Mutating an antibody against acyl carrier protein

A tryptophan on a helix of the target, acyl carrier protein, sits amid the site this antibody Fv covers, with a phenylalanine and an arginine close by. The structures and binding effects described here all come from computation, and none is an experimental finding.

Target: MRHEWGQQPVIPVAGSRRKHGPADFTFAWRCTVDVYERVKRIIVDQLGVDEAKVTPEARFRQDLEADSLDLVELIMAFEEEFGGEISDEDAQKITSVGEAVNYLQSHMKE

Starting design: VH: EVHLVESGGALVKPGGSLKLSCAASGFTISLAMSSWVRQTPDKRLEWVATIMPGGNSKYYPDSVKGQFTISRDNAKNTLYLQMSSLKSEDTAMYYCSIKGIDFKMYWGQGTSVTVSS VL: DVLMTQTPLSLPVSLGDQASISCKSSQSLLDDDDDDELEWYLQKPGQSPKLLVYKVSVLYSGVPDRFSGSGSGTDFTLKISRVEAEDLGTYYCFQAIRNNAAFGGGTKLEIK

Here is the predicted structure of the unmutated complex.
Amino acid sequence: MRHEWGQQPVIPVAGSRRKHGPADFTFAWRCTVDVYERVKRIIVDQLGVDEAKVTPEARFRQDLEADSLDLVELIMAFEEEFGGEISDEDAQKITSVGEAVNYLQSHMKE
Amino acid sequence: EVHLVESGGALVKPGGSLKLSCAASGFTISLAMSSWVRQTPDKRLEWVATIMPGGNSKYYPDSVKGQFTISRDNAKNTLYLQMSSLKSEDTAMYYCSIKGIDFKMYWGQGTSVTVSS
Amino acid sequence: DVLMTQTPLSLPVSLGDQASISCKSSQSLLDDDDDDELEWYLQKPGQSPKLLVYKVSVLYSGVPDRFSGSGSGTDFTLKISRVEAEDLGTYYCFQAIRNNAAFGGGTKLEIK
Repeated sequence: MRHEWGQQPVIPVAGSRRKHGPADFTFAWRCTVDVYERVKRIIVDQLGVDEAKVTPEARFRQDLEADSLDLVELIMAFEEEFGGEISDEDAQKITSVGEAVNYLQSHMKE
Repeated sequence: EVHLVESGGALVKPGGSLKLSCAASGFTISLAMSSWVRQTPDKRLEWVATIMPGGNSKYYPDSVKGQFTISRDNAKNTLYLQMSSLKSEDTAMYYCSIKGIDFKMYWGQGTSVTVSS
Repeated sequence: DVLMTQTPLSLPVSLGDQASISCKSSQSLLDDDDDDELEWYLQKPGQSPKLLVYKVSVLYSGVPDRFSGSGSGTDFTLKISRVEAEDLGTYYCFQAIRNNAAFGGGTKLEIK
């Protein structure tokens, strides 16, 4: 029975963010959290809601009491913060805070 | 009021396959970093799979890479672990573990997998 | 691979004692922002693990302040200033740097 003896991987410790591929899920997680925090700030600023209400499960209309104008303004603020355009079709699919975070994480990475 | 319910654990023979499920309620699983962690009979905890929110990024240790597949069904709010080519060392209690982007963390109660002749 | 070594494996105590649990990693756990990604979990008999501490020293919601985490780089410590009966169980350290996430081997806190 032949086995390759394991190499001891050297994982560099860096003082800056590492740009390794999909194997570095700590970095991917921190990026997702950053998007959430930025989205939450926009929602609190635009809607004037209590920060504690802005959970990932919160729905813009039902839980944060956004009207149609509020939603248009939120979409525009997201476009400005993250760079890019959100189509009307995609905007209609964004009904909760978490859906906004998922969309922005996937489409507007900077 | 978050509940995570694992299911699918069974007694199987070596070489067999199982698919574990973790049904979430009170929490939107697509917004979480979702993991499977197993506890072997000697009480060691082993991470075996993670799937990231938003994307298709999936992570495994070398010990189960190519053997286990994590997946998520957002419409059913359910996490899965497909296990194949099972070995006696895969005998464990399998937990799902969910970490939300708001830092709230949840564990299920576990589902038992026994691989024995 | 990052190996996590916990000591002691068993820690017998009397209620009211101080307790100290060590976790050493084979490589530094420091991140880009100098935030270590080390976590501590407690598993009581018959229960799933529960998060106690994240980012080395931040207490999870509902965790009493008699718990404290410290350390940096490769050496980390969990302390309990006055052990209570509800603190008994097995403690695990955990890190998830890159694709090499790992738990320590566990430390069982039990009555003498």

Binder residues carry the label VH or VL and are numbered sequentially along each chain, not by an antibody scheme. Unlabelled residues belong to the target. Each step is compared with the working design, the best so far.

Step 1. What does VH D102G do in CDR-H3, where the aspartate rests against P56 near the like-charged E57?

Result: Predicted binding stays about the same. Glycine makes no steady contact, and its neighbours lose V101 and V33, which may cancel any relief from repulsion.

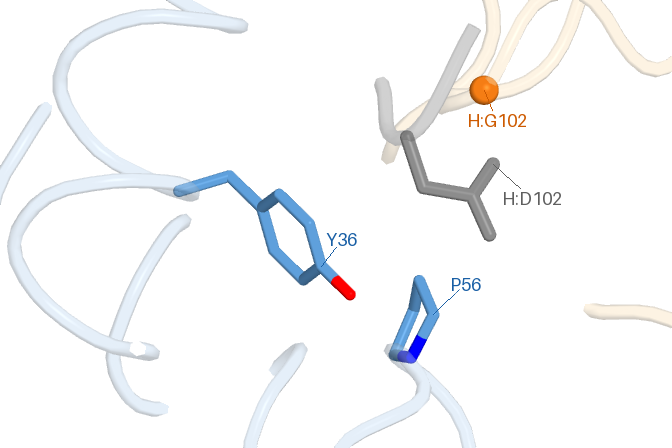
VH D102G near Y36 and P56, with the old side chain gray, the new one orange and target residues blue. Dashes in these pictures mark polar contacts in a single prediction; the description keeps to bonds found in a majority of the models.

Step 2. How does VH G54Y fare in CDR-H2, where the glycine backbone hydrogen-bonds to S106?

Result: The model sees little difference. The binder repositions and tyrosine meets T32, V101 and N102, but the S106 bond and VL D31's salt bridge to R30 disappear, perhaps an even trade.

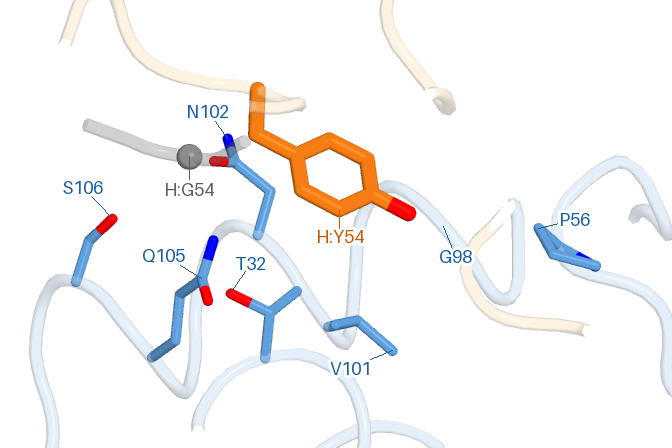
VH G54Y with T32, V101, N102 and S106.

Step 3. What about VH F27G/VL E37Y, replacing a CDR-H1 phenylalanine that grazes E57 and a CDR-L1 glutamate that touches T26 and salt-bridges R30?

Result: Binding is predicted to hold level. In an altered pose, glycine loses touch, while tyrosine keeps T26 and hydrogen-bonds to R30, possibly standing in for the salt bridge.

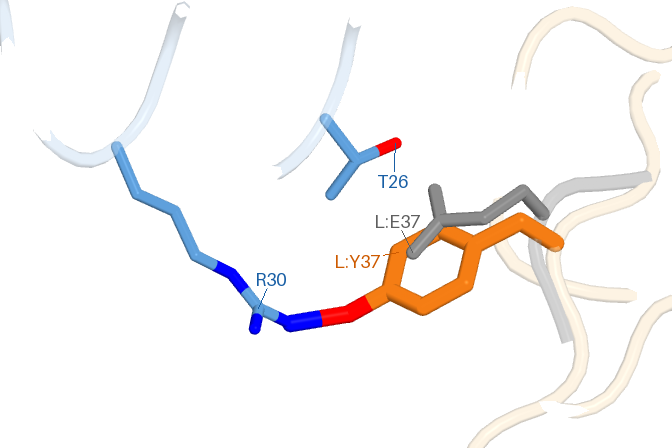
VL E37Y beside T26 and R30.

Step 4. What follows from VH G54A/VL R98G, changing the glycine bonded to S106 and a CDR-L3 arginine that skims A23 through T26?

Result: The pair is predicted to improve binding and enters the working design. The binder resettles, with alanine against N102 and the new glycine bonded to F25, backbone to backbone, though VL A96 loses its bond to T26. Shedding the long arginine may let the backbones approach, but either mutation could be responsible.

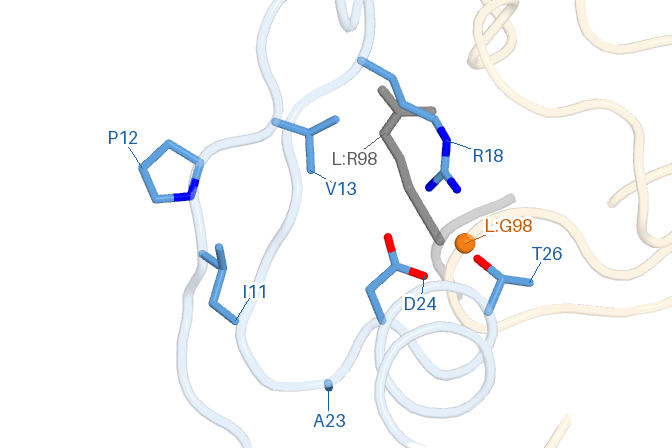
VL R98G near A23, D24 and T26.

Step 5. What happens with VH I101F, whose CDR-H3 isoleucine lies against W29, Y36, P56 and V101?

Result: A predicted improvement in binding carries this mutation forward. Phenylalanine keeps those partners and adds T32. As the binder moves, VH M33 and VH T50 reach F25 and VH A54 bonds to N102, while VL G98 loses its F25 bond. The benefit may lie in this rearrangement as much as in the ring itself.

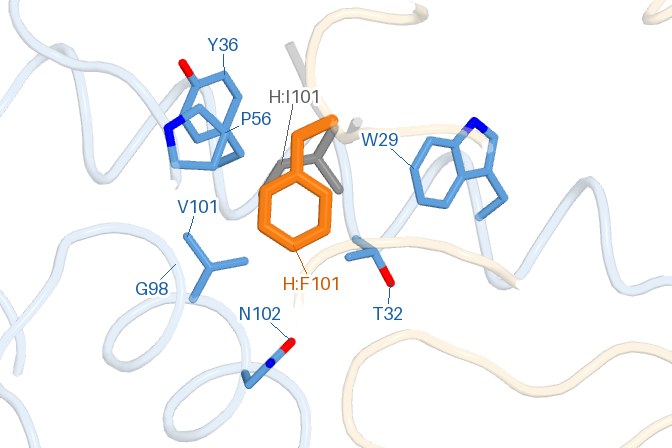
VH I101F among W29, T32, Y36, P56 and V101.

Step 6. How does VH N56D/VL E37Q compare, given that the CDR-H2 asparagine brushes S106 and the glutamate touches T26 and pairs with R30?

Result: No real change is predicted. Aspartate finds no steady partner, and glutamine stays against R30 without the salt bridge. This again suggests that the charge at VL 37 is dispensable.

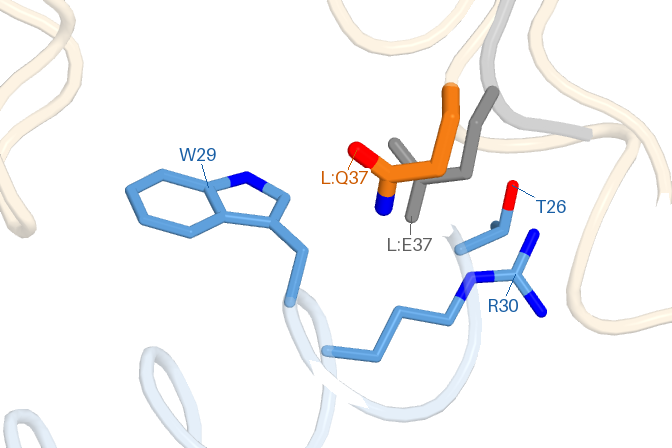
VL E37Q with T26, W29 and R30.

Step 7. What comes of VH M33K/VL A96L, where the CDR-H1 methionine contacts F25 and W29 and the CDR-L3 alanine contacts F25?

Result: Together they are predicted to impair binding. Both keep their partners, but VL A101 loses F25 and VH A54 its bond to N102. Confining a charge beside the aromatic rings may be costly, or leucine may fit poorly.

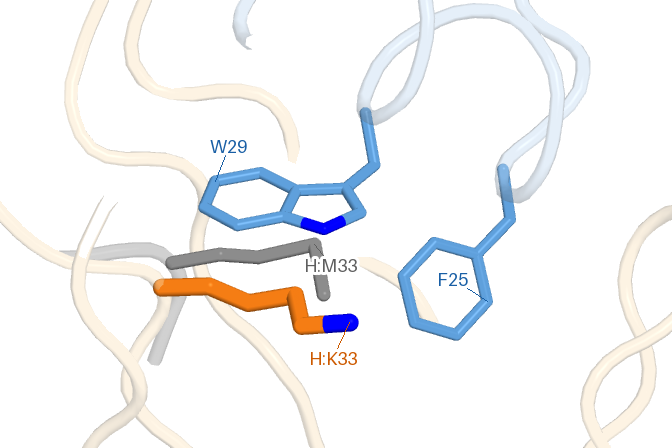
VH M33K against F25 and W29.

Step 8. What of VH S30W/VL D32E, at a CDR-H1 serine whose backbone bonds to N102 and a CDR-L1 aspartate loosely near R17 through H20?

Result: The model expects impaired binding. Tryptophan keeps the backbone bond and lies against E99 and N102, while glutamate has no lasting contact. The large ring may suit this polar patch badly, though the contacts give no clear cause.

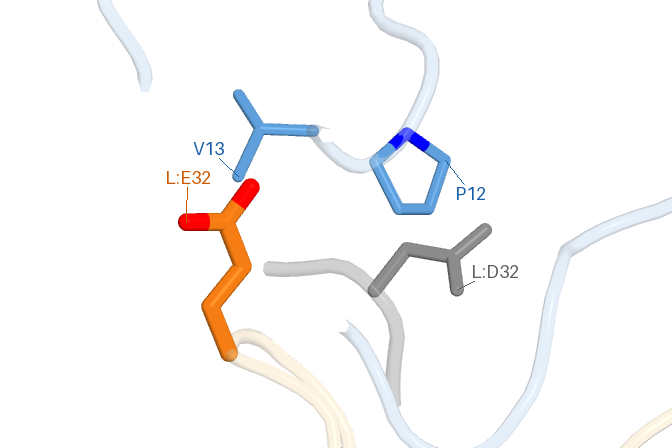
VL D32E near P12 and V13.

Step 9. What does VH L31I/VL D31E bring, when the leucine touches P56, E57 and G98, and the aspartate engages R17, H20 and, through a salt bridge, R30?

Result: The prediction hardly moves. Isoleucine keeps the leucine's partners, whereas glutamate lets go of the target, hinting that the aspartate's contacts contribute little.

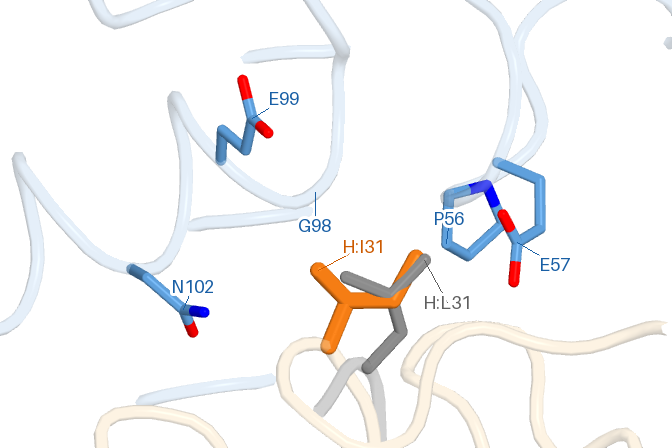
VH L31I with P56, E57 and G98.

Step 10. How does VH F27H/VH M52L turn out, with the phenylalanine just reaching E57 and the CDR-H2 methionine against F25 and A28?

Result: Impaired binding is predicted. Histidine remains marginal, and leucine loses F25 and only skims A28. A branched side chain plausibly lacks methionine's reach, although the mutations are not tested apart.

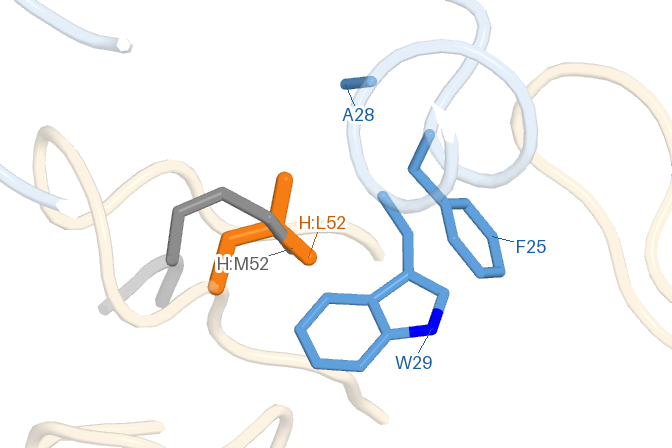
VH M52L near F25, A28 and W29.

Step 11. What is the effect of VL L30I/VL D33S in CDR-L1, where leucine grazes R17 and R18 and aspartate salt-bridges R30?

Result: Computed binding is essentially unchanged. Isoleucine has no steady contact and serine scarcely reaches R30. Another bridge to this arginine thus seems expendable, perhaps because water competes for it.

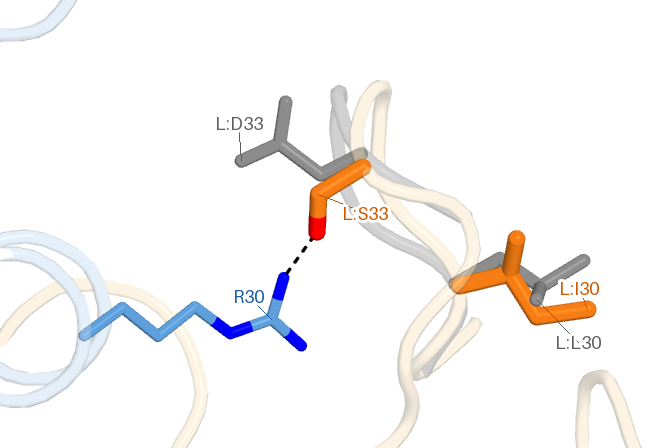
VL D33S and VL L30I, shown with R30.

Step 12. What about VH T28N/VH F101A, replacing a CDR-H1 threonine hydrogen-bonded to E57 and the phenylalanine among W29, T32, Y36, P56 and V101?

Result: This combination is predicted to improve binding and is kept. Asparagine only brushes E99, and alanine retains just Y36. Elsewhere VH F27 gains E57, VH L31 moves from P56 and E57 to E99, and VH A54 reaches Q105. The loops may seat better, but the contacts do not readily explain the gain or assign it to either mutation.

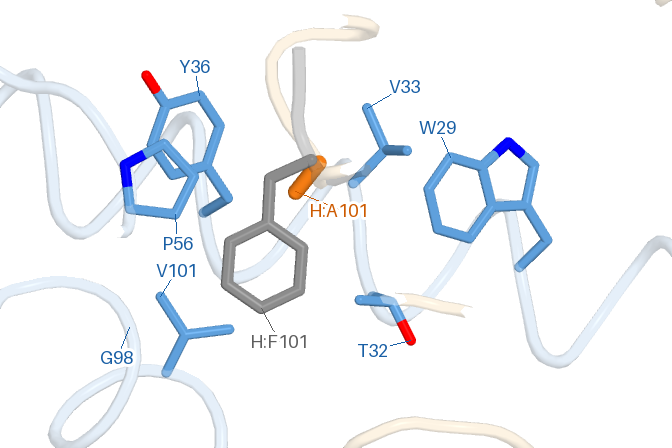
VH F101A with W29, T32, Y36 and P56.

Step 13. What happens with VL D31E/VL A96I, now that the aspartate salt-bridges R18 and the alanine touches F25 and bonds through its backbone to T26?

Result: Binding is predicted to improve, so both join the working design. Glutamate merely grazes K19, while isoleucine spans F25, T26 and W29. That broader nonpolar contact is the likelier cause, since VL D31E also appears in the neutral step 9, though neither is tested alone.

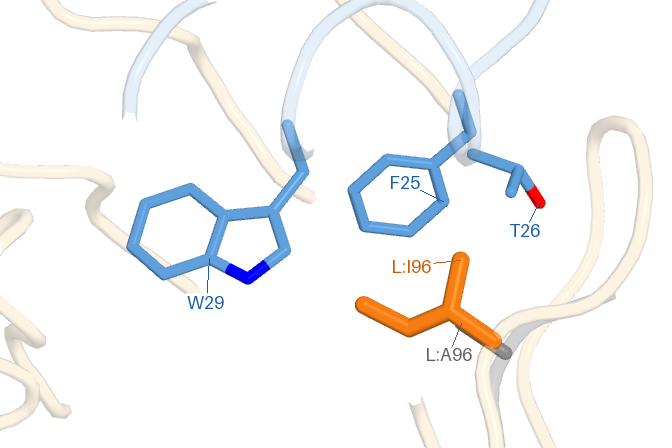
VL A96I against F25, T26 and W29.

Step 14. How does VL I96M/VL G98L fare, changing that isoleucine on F25, T26 and W29 and the glycine now bonded to the backbones of F25 and T26?

Result: The mutations are predicted to impair binding. Methionine keeps F25 and W29 but meets T26 only through a backbone bond. Leucine retains a bond to T26 yet loses the backbone-to-backbone pairing. As with the original arginine, a bulky side chain at VL 98 may hold the chains apart.

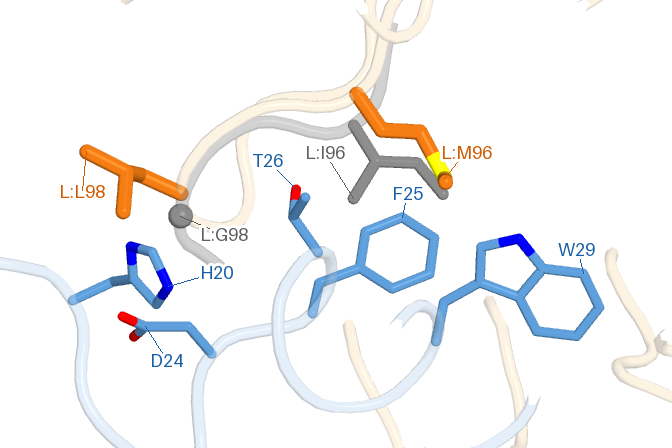
VL I96M and VL G98L with D24, F25, T26 and W29.

Step 15. What does VL N99V/VL A101K do in CDR-L3, where asparagine hydrogen-bonds to the F25 backbone and alanine lightly touches F25?

Result: The prediction is for impaired binding, despite a new salt bridge from VL D34 to R30. Valine contacts A23 and D24, lysine lies against F25, and VL G98 loses its F25 bond. Forfeited hydrogen bonds and a charge beside the ring are both plausible costs.

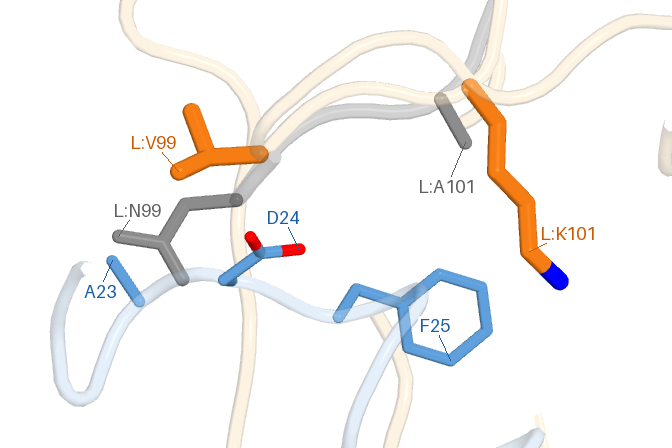
VL N99V and VL A101K near A23, D24 and F25.

Step 16. What follows from VH S34L/VH G55S, at a CDR-H1 serine without steady target contact and a CDR-H2 glycine that skims S106?

Result: Predicted binding is much as before. Neither new residue holds the target, probably because both lie outside the main contact area.

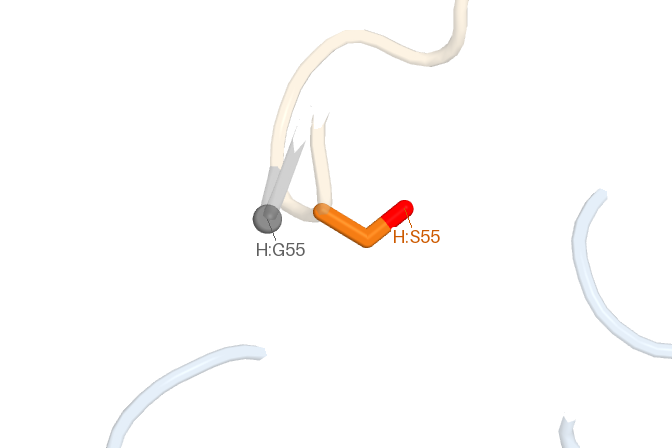
VH G55S, with no target residue close enough to draw.

The best design overall is that of step 13, which differs from the start by VH T28N/G54A/I101A and VL D31E/A96I/R98G. It is predicted to bind far better than the starting design, and its modelled interface is confident.

Final design: VH: EVHLVESGGALVKPGGSLKLSCAASGFNISLAMSSWVRQTPDKRLEWVATIMPAGNSKYYPDSVKGQFTISRDNAKNTLYLQMSSLKSEDTAMYYCSIKGADFKMYWGQGTSVTVSS VL: DVLMTQTPLSLPVSLGDQASISCKSSQSLLEDDDDDELEWYLQKPGQSPKLLVYKVSVLYSGVPDRFSGSGSGTDFTLKISRVEAEDLGTYYCFQIIGNNAAFGGGTKLEIK

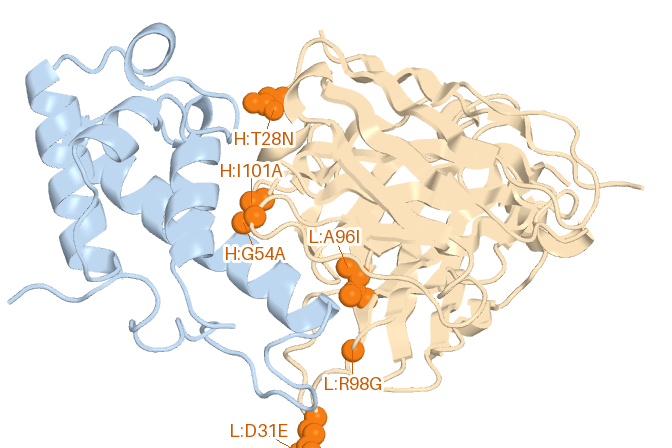
The whole final complex, with the target pale blue, the binder pale orange and changed side chains as orange spheres.

What does this target want from a binder? The predictions favor largely nonpolar cover for F25 and W29, supplied by VH M33, VH W47, VH M52, VH Y59, VH F103 and VL I96. They favor glycine at VL 98 and asparagine at VL 99, which hydrogen-bond to the target backbone around F25 and T26. Small residues serve at VH 54, facing N102 and Q105, and at VH 101, facing T32 and Y36, although phenylalanine there also outperforms isoleucine in the model.

Individual salt bridges to R30 appear to matter little. The predictions disfavor lysine beside F25, bulk at VL 98, tryptophan at VH 30 and leucine at VH 52, with the caution that each of these warnings rests on paired mutations.